The target was the DUF4376 domain-containing protein from Phascolarctobacterium succinatutens.

Target sequence: MNIANIKLPEEWQLDLYKKGKISKLKNDRDNKEVEPIEYNGFLYDYDSKARERINAAIIALDDMGAGSRINWTSYNNYDVLVTAKDLRKIIANVAIRSNKLHTAYRLAKEKIEQATTKEEVDKITLEL

Starting binder sequence: NSFEGMTPRERRAEVEKQMGNAIEVADEKLEALRRRGNPPSPEEIAIVLTFLRVTLVALMKEL

Predicted structure:
């Protein structure tokens, strides 16, 4: 056996490339799930700390009674009076975005698995 | 180049991730050989070892 003459299978190189692309798109999906979310013309933070604050604020507003409002600083630094209903709608919009992101990732992964060249893999993105 | 614009810490993390992916490819090919039901040839084993050597050496150069 002459190891110097062994030719590496192109299929294995492509499989490796695919794993890298799938990992990159999975990370992109995860990052996009916690980006600020638009609601009624304002952007609101939705990182892990913002999620905790939103949930706590909903509980507090429910205890204060229907129609209660608190001042909320948006991602773009506007102060907005918000109700528990507003905060729940923000959560609902994020859930819709997350569902679209997860669907886009599954479809992109399927396309990557079907690709036969690195160039085909390079063109695949999360399509929302 | 997938390493372009990375900090040294980001580059190290990316190299480690790609090394892990290379090991996964090799493991998948070895598992396929095992499930085939007959012993792999010396040539089939050498291809796996060559794939790992070439790929990991190339990735180590990025550190």
């Amino acid at each position: 056996m002459n190891i110097a003459n062994i030719k590496l299978p192109e299929e294995w190189q492509l499989d490796l490339y695919k794993k890298g692309k799938i990992s990159k798109l999975k990370n992109d999906r995860d990052n996009k799930e916690v980006e600020p979310i638009e609601y009624n013309g304002f952007l609101y933070d939705y990182d892990s700390k913002a999620r905790e604050r939103i949930n706590a604020a909903i509980i507090a507003l429910d205890d204060m009674g229907a129609g209660s409002r608190i001042n909320w600083t948006s991602y773009n630094n506007y102060d907005v009076l918000v109700t528990a209903k507003d905060l729940r709608k923000i959560i609902a919009n994020v859930a819709i975005r997350s569902n679209k992101l997860h669907t886009a990732y599954r479809l992109a992964k399927e396309k990557i698995e079907q690709a036969t060249t690195k160039e085909e893999v390079d063109k695949i993105t999360l399509e929302l | 180049n997938s390493f372009e614009g990375m900090t040294p810490r980001e580059r190290r993390a990316e190299v480690e991730k790609q090394m892990g992916n290379a090991i996964e490819v090799a493991d998948e090919k070895l598992e396929a050989l095992r499930r085939r039901g007959n012993p792999p040839s010396p040539e089939e084993i050498a291809i796996v070892l060559t794939f790992l050597r070439v790929t990991l050496v190339a990735l180590m150069k990025e550190l």

All structures and outcomes here were computed, and no affinity was measured.

## Mutant 1

Changing binder Asn21 to Phe, in helix 1, improved predicted binding. Asn had rested against target Lys19 alone, whereas the ring also covered Gly20 and Ser23. Those small residues probably left room for a broad, flat side chain. This mutant became the incumbent.

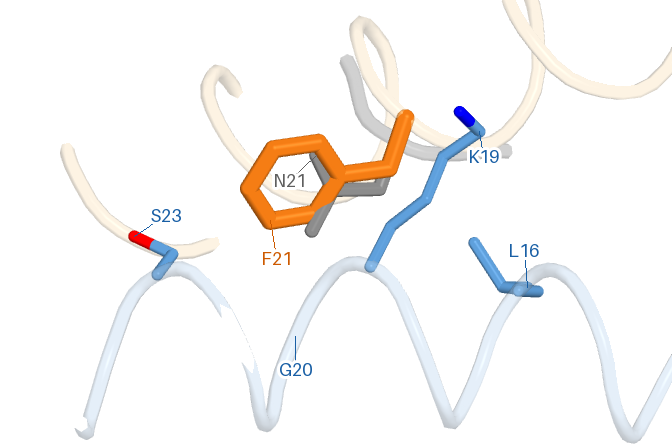
Asn21 to Phe, with the old side chain gray, the new one orange, and target Leu16, Lys19, Gly20 and Ser23 blue. In every panel, a dashed line is a polar contact in that particular model; the description keeps to bonds found in a majority of the models.

## Mutant 2

Thr55 to Ile, in helix 2, was disfavored by the calculation. Thr had grazed target Gln13 and Leu16. Ile settled against Leu16, and binder Phe51 gained contact with target Leu8. The added nonpolar packing did not explain the decline, and Thr stayed.

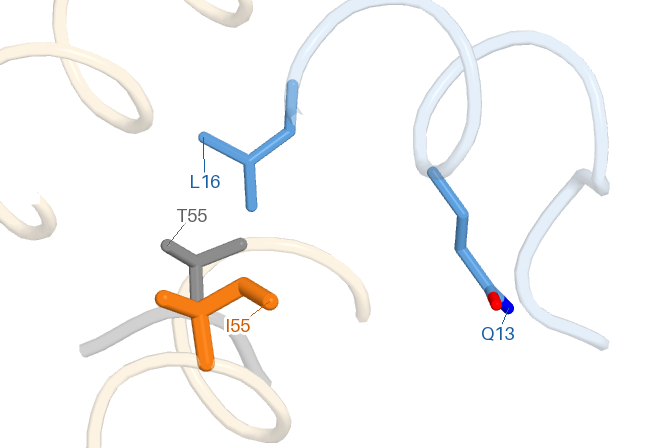
Thr55 to Ile beside target Gln13 and Leu16.

## Mutant 3

Phe21 to Ile, Ala22 to Phe and Glu28 to Lys in helix 1, with Ala46 to Val in helix 2, sharply reduced predicted binding. No reliable complex emerged. The substitutions removed the ring over target Gly20, added bulk near Leu16 and Met1, and reversed a charge paired with Lys19. Any of these could have contributed, and none was kept.

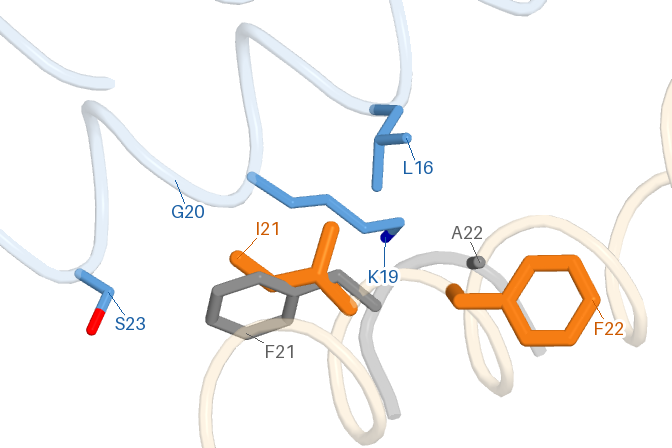
Phe21 to Ile and Ala22 to Phe, laid onto the incumbent's pose near target Leu16, Lys19, Gly20 and Ser23.

## Mutant 4

The calculation strongly disfavored Glu28 to Phe in helix 1 combined with Pro42 to Val, Phe51 to Arg and Thr55 to Ile in helix 2. The binder's placement became uncertain. Glu28 could no longer pair with target Lys19, and a charge replaced the ring against target Trp12, but these effects could not be separated. The incumbent stood.

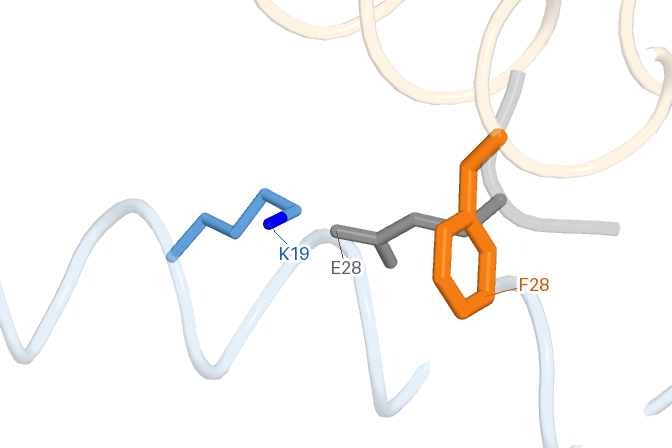
Glu28 to Phe, laid onto the incumbent's pose beside target Lys19.

## Mutant 5

With Glu24 to Lys, in helix 1, predicted binding was reduced. The new side chain still lay against target Lys19, but the salt bridge was gone. Putting like charges together probably accounted for the loss, and Glu was retained.

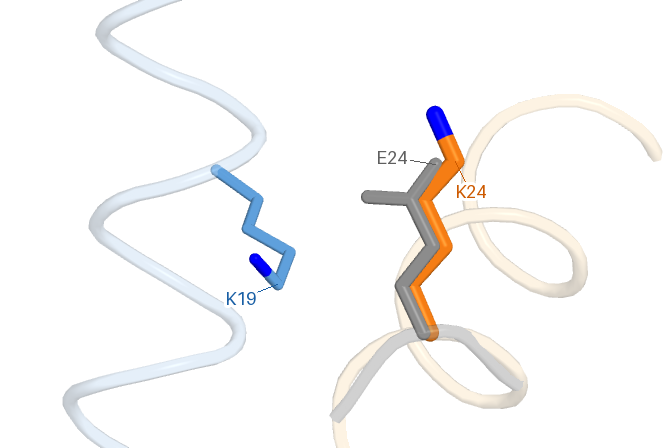
Glu24 to Lys next to target Lys19.

## Mutant 6

Lys29 to Asn in helix 1, plus Ala46 to Ile, Thr50 to Asn and Val54 to Tyr in helix 2, greatly reduced predicted binding. No dependable pose was found. Lys29 had formed salt bridges with target Glu11 and Asp15 while lying against Trp12, a role that short, neutral Asn was unlikely to fill. The other substitutions, facing target Met1 and Leu8, may also have mattered. All were dropped.

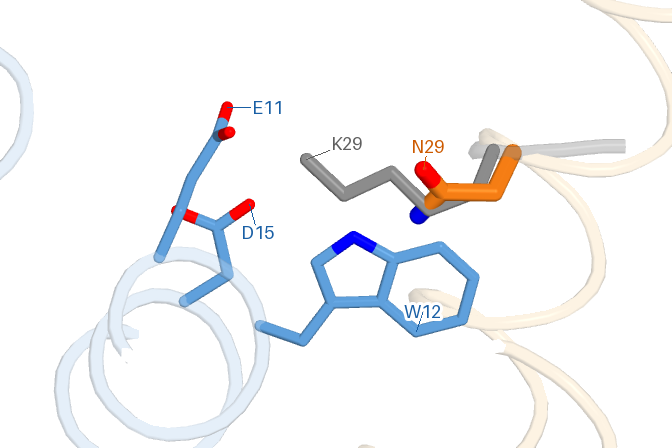
Lys29 to Asn, laid onto the incumbent's pose near target Glu11, Trp12 and Asp15.

## Mutant 7

Pro42 to Met, in helix 2, left predicted binding essentially unchanged. Both residues only brushed target Met1, suggesting a peripheral position where extra length added little. Pro remained.

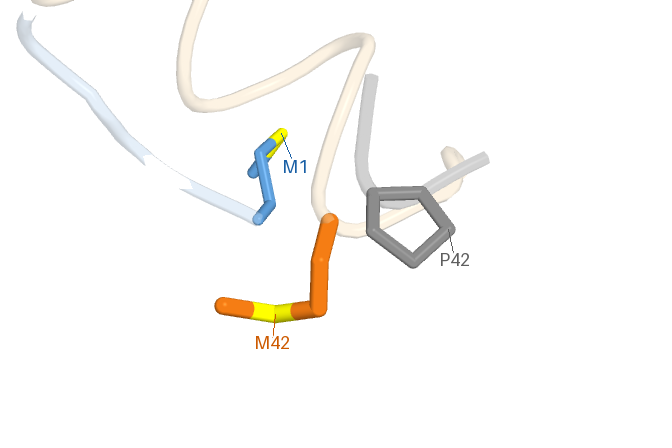
Pro42 to Met near target Met1.

## Mutant 8

Gln18 to Trp in helix 1, together with Phe51 to Gly, Thr55 to Ile and Glu62 to Gln in helix 2, was favored by the calculation. The binder shifted on the target. Where Gln18 had skimmed target Leu16 and Gly20, the large Trp ring pressed against both and reached Ile3. Gly51 gave up close packing with target Trp12, while Ile55 now met Pro9 and Trp12. Gln62 lightly touched target Ala4 and Ile6, where Glu had made no lasting contact.

Elsewhere, binder Phe3 gained target Ile3 and Ala26 gained Trp12, while Phe21 lost Gly20. Binder Lys29 traded its salt bridge with target Glu11 for a hydrogen bond to that residue's backbone.

Ile55 had been disfavored alone, so its value may have depended on the new pose, perhaps through room freed by Gly51. No substitution could be credited individually, and all four entered the incumbent.

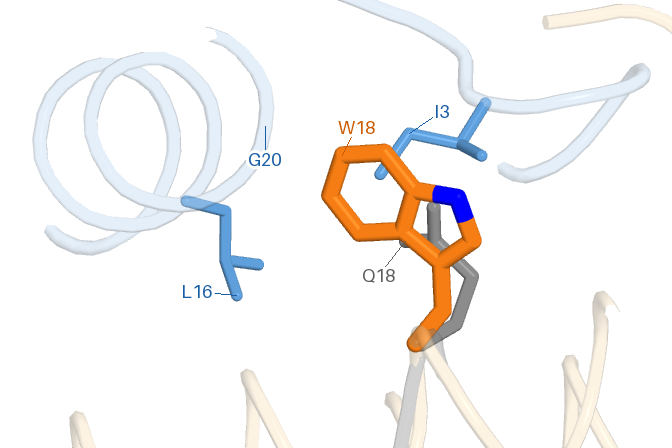
Gln18 to Trp near target Ile3, Leu16 and Gly20, with the old binder laid onto the new pose.

## Mutant 9

Predicted binding fell steeply with Phe21 to Val, in helix 1. Val kept target Lys19 but lost Ser23, and binder Phe3 lost target Ile3. New helix 2 contacts with target Leu8 and Pro9 did not compensate. Position 21 apparently needed the ring's reach as well as its nonpolar character, so Phe stayed.

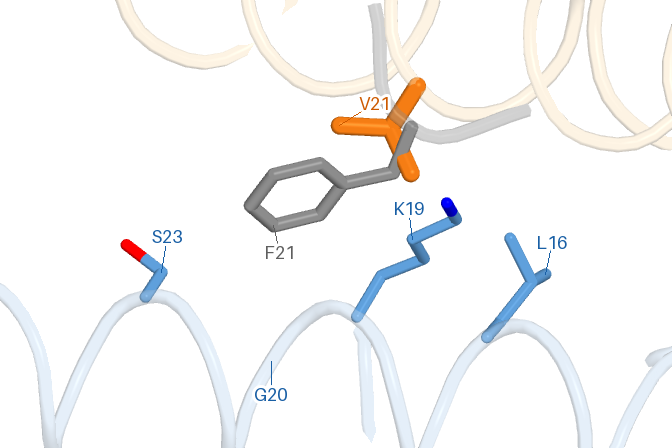
Phe21 to Val beside target Leu16, Lys19, Gly20 and Ser23.

## Mutant 10

Phe3 to Ile in the N-terminal loop, paired with Glu28 to Trp in helix 1, was heavily disfavored by the calculation. The complex could not be modelled with confidence. The pair removed a ring lying on target Ile3 and Ala4 and an acid bridging to Lys19. Either loss could have been responsible, and neither substitution was adopted.

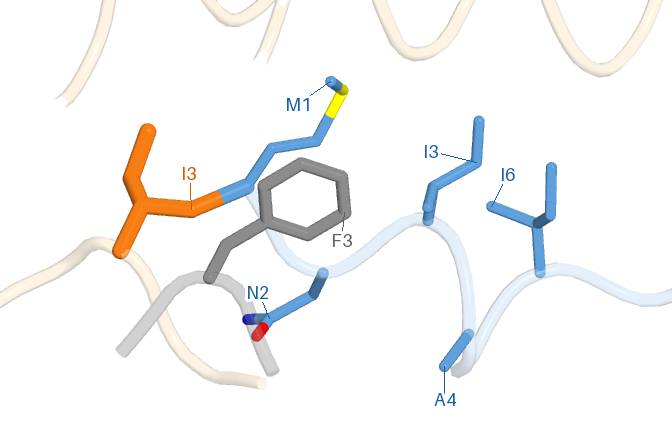
Phe3 to Ile near target Met1, Asn2, Ile3, Ala4 and Ile6.

## Mutant 11

Ala22 to Val in helix 1 and Ala58 to Arg in helix 2 together improved predicted binding. Val turned glancing contact with target Trp12 and Leu16 into real packing. Arg kept the contact with target Ile6 and was long enough to hydrogen-bond to the backbone of Lys7. Binder Ile55 also gained target Leu8, though Phe3 lost target Ile3. Either substitution may have helped, and both were carried forward.

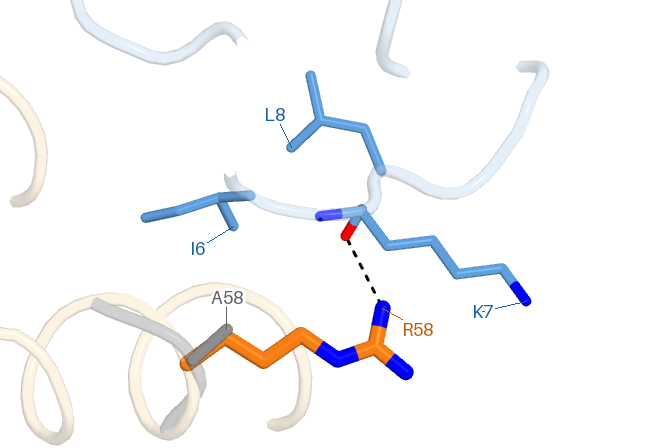
Ala58 to Arg beside target Ile6, Lys7 and Leu8.

## Mutant 12

Replacing Ile55 with Gly, in helix 2, reduced predicted binding. Ile had nestled against target Leu8, Pro9 and Trp12, whereas Gly scarcely reached Leu8. Binder Leu52 also lost target Trp12, and Lys29 lost its backbone hydrogen bond. In this pose the patch seemed to need a nonpolar side chain to fill it, and Ile was kept.

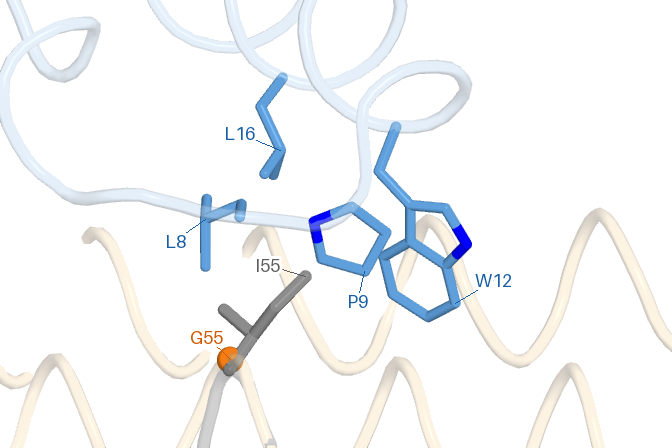
Ile55 to Gly near target Leu8, Pro9, Trp12 and Leu16.

## Mutant 13

The helix 2 pair Arg58 to Ile and Leu59 to Phe reduced predicted binding by a wide margin. Ile58 lay against target Ile3 and Ile6 but could not supply the side-chain hydrogen bond to Lys7. Phe59 lost the contact Leu had made with target Ile6, and binder Ile55 lost Pro9. Added hydrophobicity apparently did not make up for a poorer fit, and both were discarded.

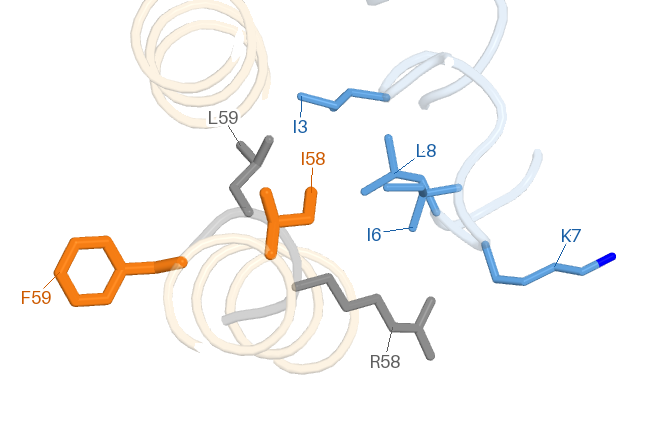
Arg58 to Ile and Leu59 to Phe near target Ile3, Ile6, Lys7 and Leu8.

## Mutant 14

Lys17 to Pro, in helix 1, was strongly disfavored by the calculation. No trustworthy pose resulted, although Lys had only grazed target Ser23. Proline lacks the backbone NH used in helical hydrogen bonding, so it probably distorted the helix carrying binder Trp18 and Phe21. Lys remained.

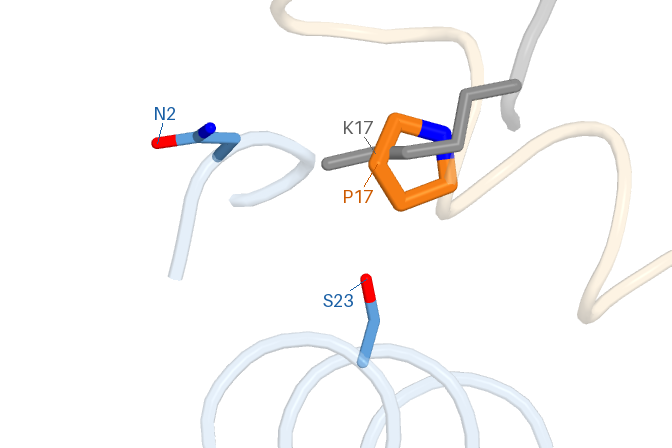
Lys17 to Pro, laid onto the incumbent's pose near target Asn2 and Ser23.

## Mutant 15

Asn1 to Thr at the N-terminus, Val22 to Ala in helix 1, and Ile47 to Leu and Ile55 to Pro in helix 2 greatly reduced predicted binding. The binder moved. Thr1 lost the hydrogen bond to target Asn5, and Leu47 made only faint contacts. Ala22 and Pro55 both lost target Trp12 and merely skimmed Leu16. Thinner packing and a proline within a helix were plausible causes, and the incumbent was retained.

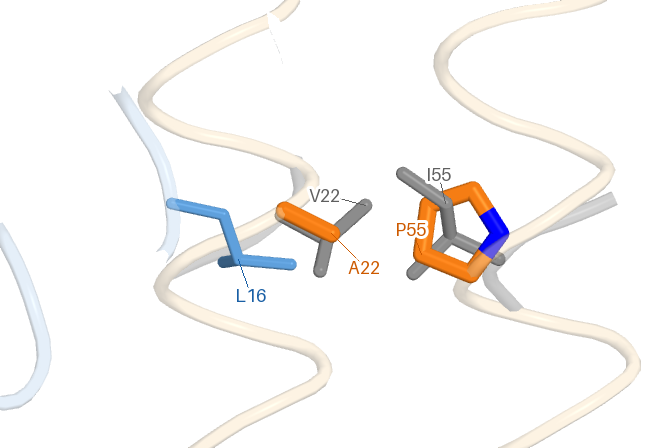
Ile55 to Pro and Val22 to Ala near target Leu16, with the old binder laid onto the new pose.

## Mutant 16

The calculation markedly disfavored Val22 to Met, in helix 1. Despite its length, Met hardly touched target Trp12 and Leu16, where Val had fitted closely. The pose shifted, separating binder Ser2 from target Asn2 and binder Trp18 from target Met1. The site probably had room only for a compact residue, so Val stayed.

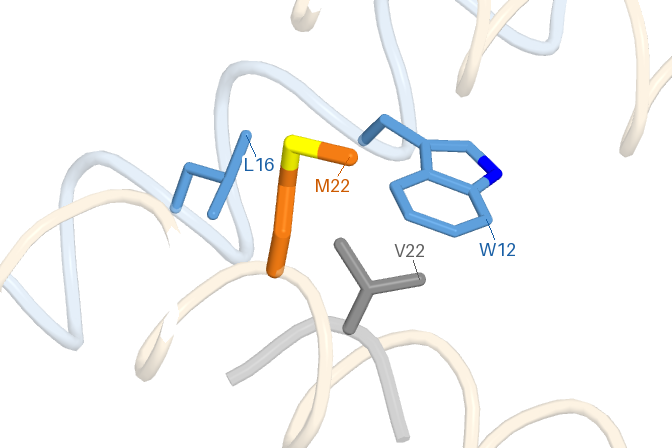
Val22 to Met beside target Trp12 and Leu16.

## Mutant 17

Predicted binding was about the same after Leu52 to Glu, in helix 2. Glu still lay against target Trp12, perhaps through its methylene groups with the charge pointing toward solvent. Leu was kept.

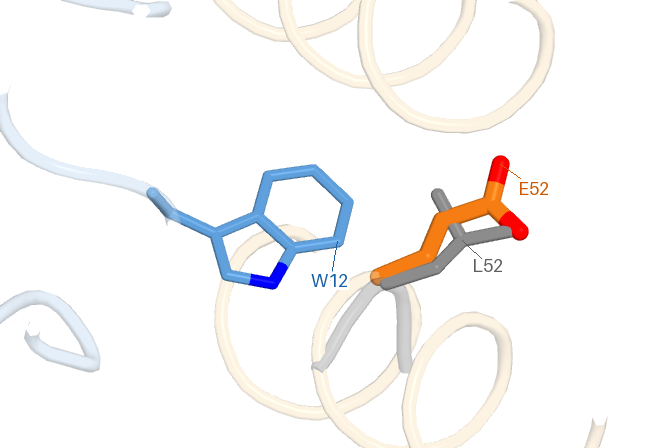
Leu52 to Glu next to target Trp12.

## What the predictions favor

The best design was mutant 11, whose predicted binding was greatly improved over the start, with a confidently modelled interface. It carried Trp18, Phe21, Val22, Gly51, Ile55, Arg58 and Gln62.

Final binder sequence: NSFEGMTPRERRAEVEKWMGFVIEVADEKLEALRRRGNPPSPEEIAIVLTGLRVILVRLMKQL

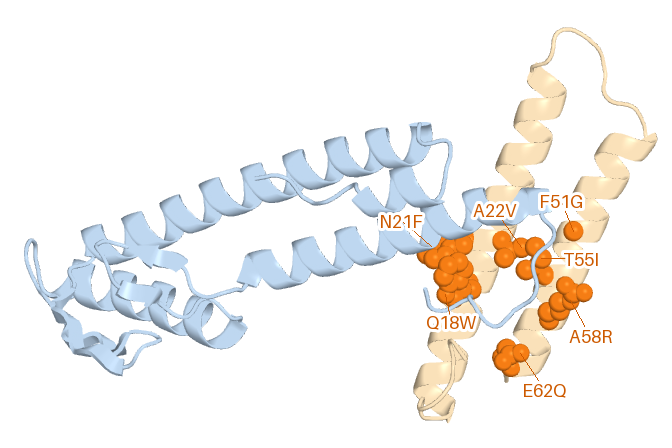
The final complex, with the target pale blue, the binder pale orange and side chains differing from the start as orange spheres.

The predictions favored well-fitted nonpolar cover of target Trp12, Leu16 and the preceding loop. On binder helix 1, that meant an aromatic at 21 over target Lys19 and Ser23, and compact Val22 and Val25 against Trp12 and Leu16. Trp18 extended the cover to target Met1 and Ile3, though it was never tested alone. On helix 2, Ile55 filled the target's Leu8, Pro9 and Trp12 patch, but was favored only in the shifted pose. Binder Leu59 and Arg58 lay on target Ile6, with Arg also bonding to the Lys7 backbone.

Around this core, the favored designs matched charges, with binder Glu24 and Glu28 facing target Lys19 and binder Lys29 facing target Asp15. Binder positions 42 and 52 tolerated the substitutions tried. The predictions argued against a positive charge at 24, a small residue at 21, a long one at 22, Gly at 55 and proline within the contacting helices.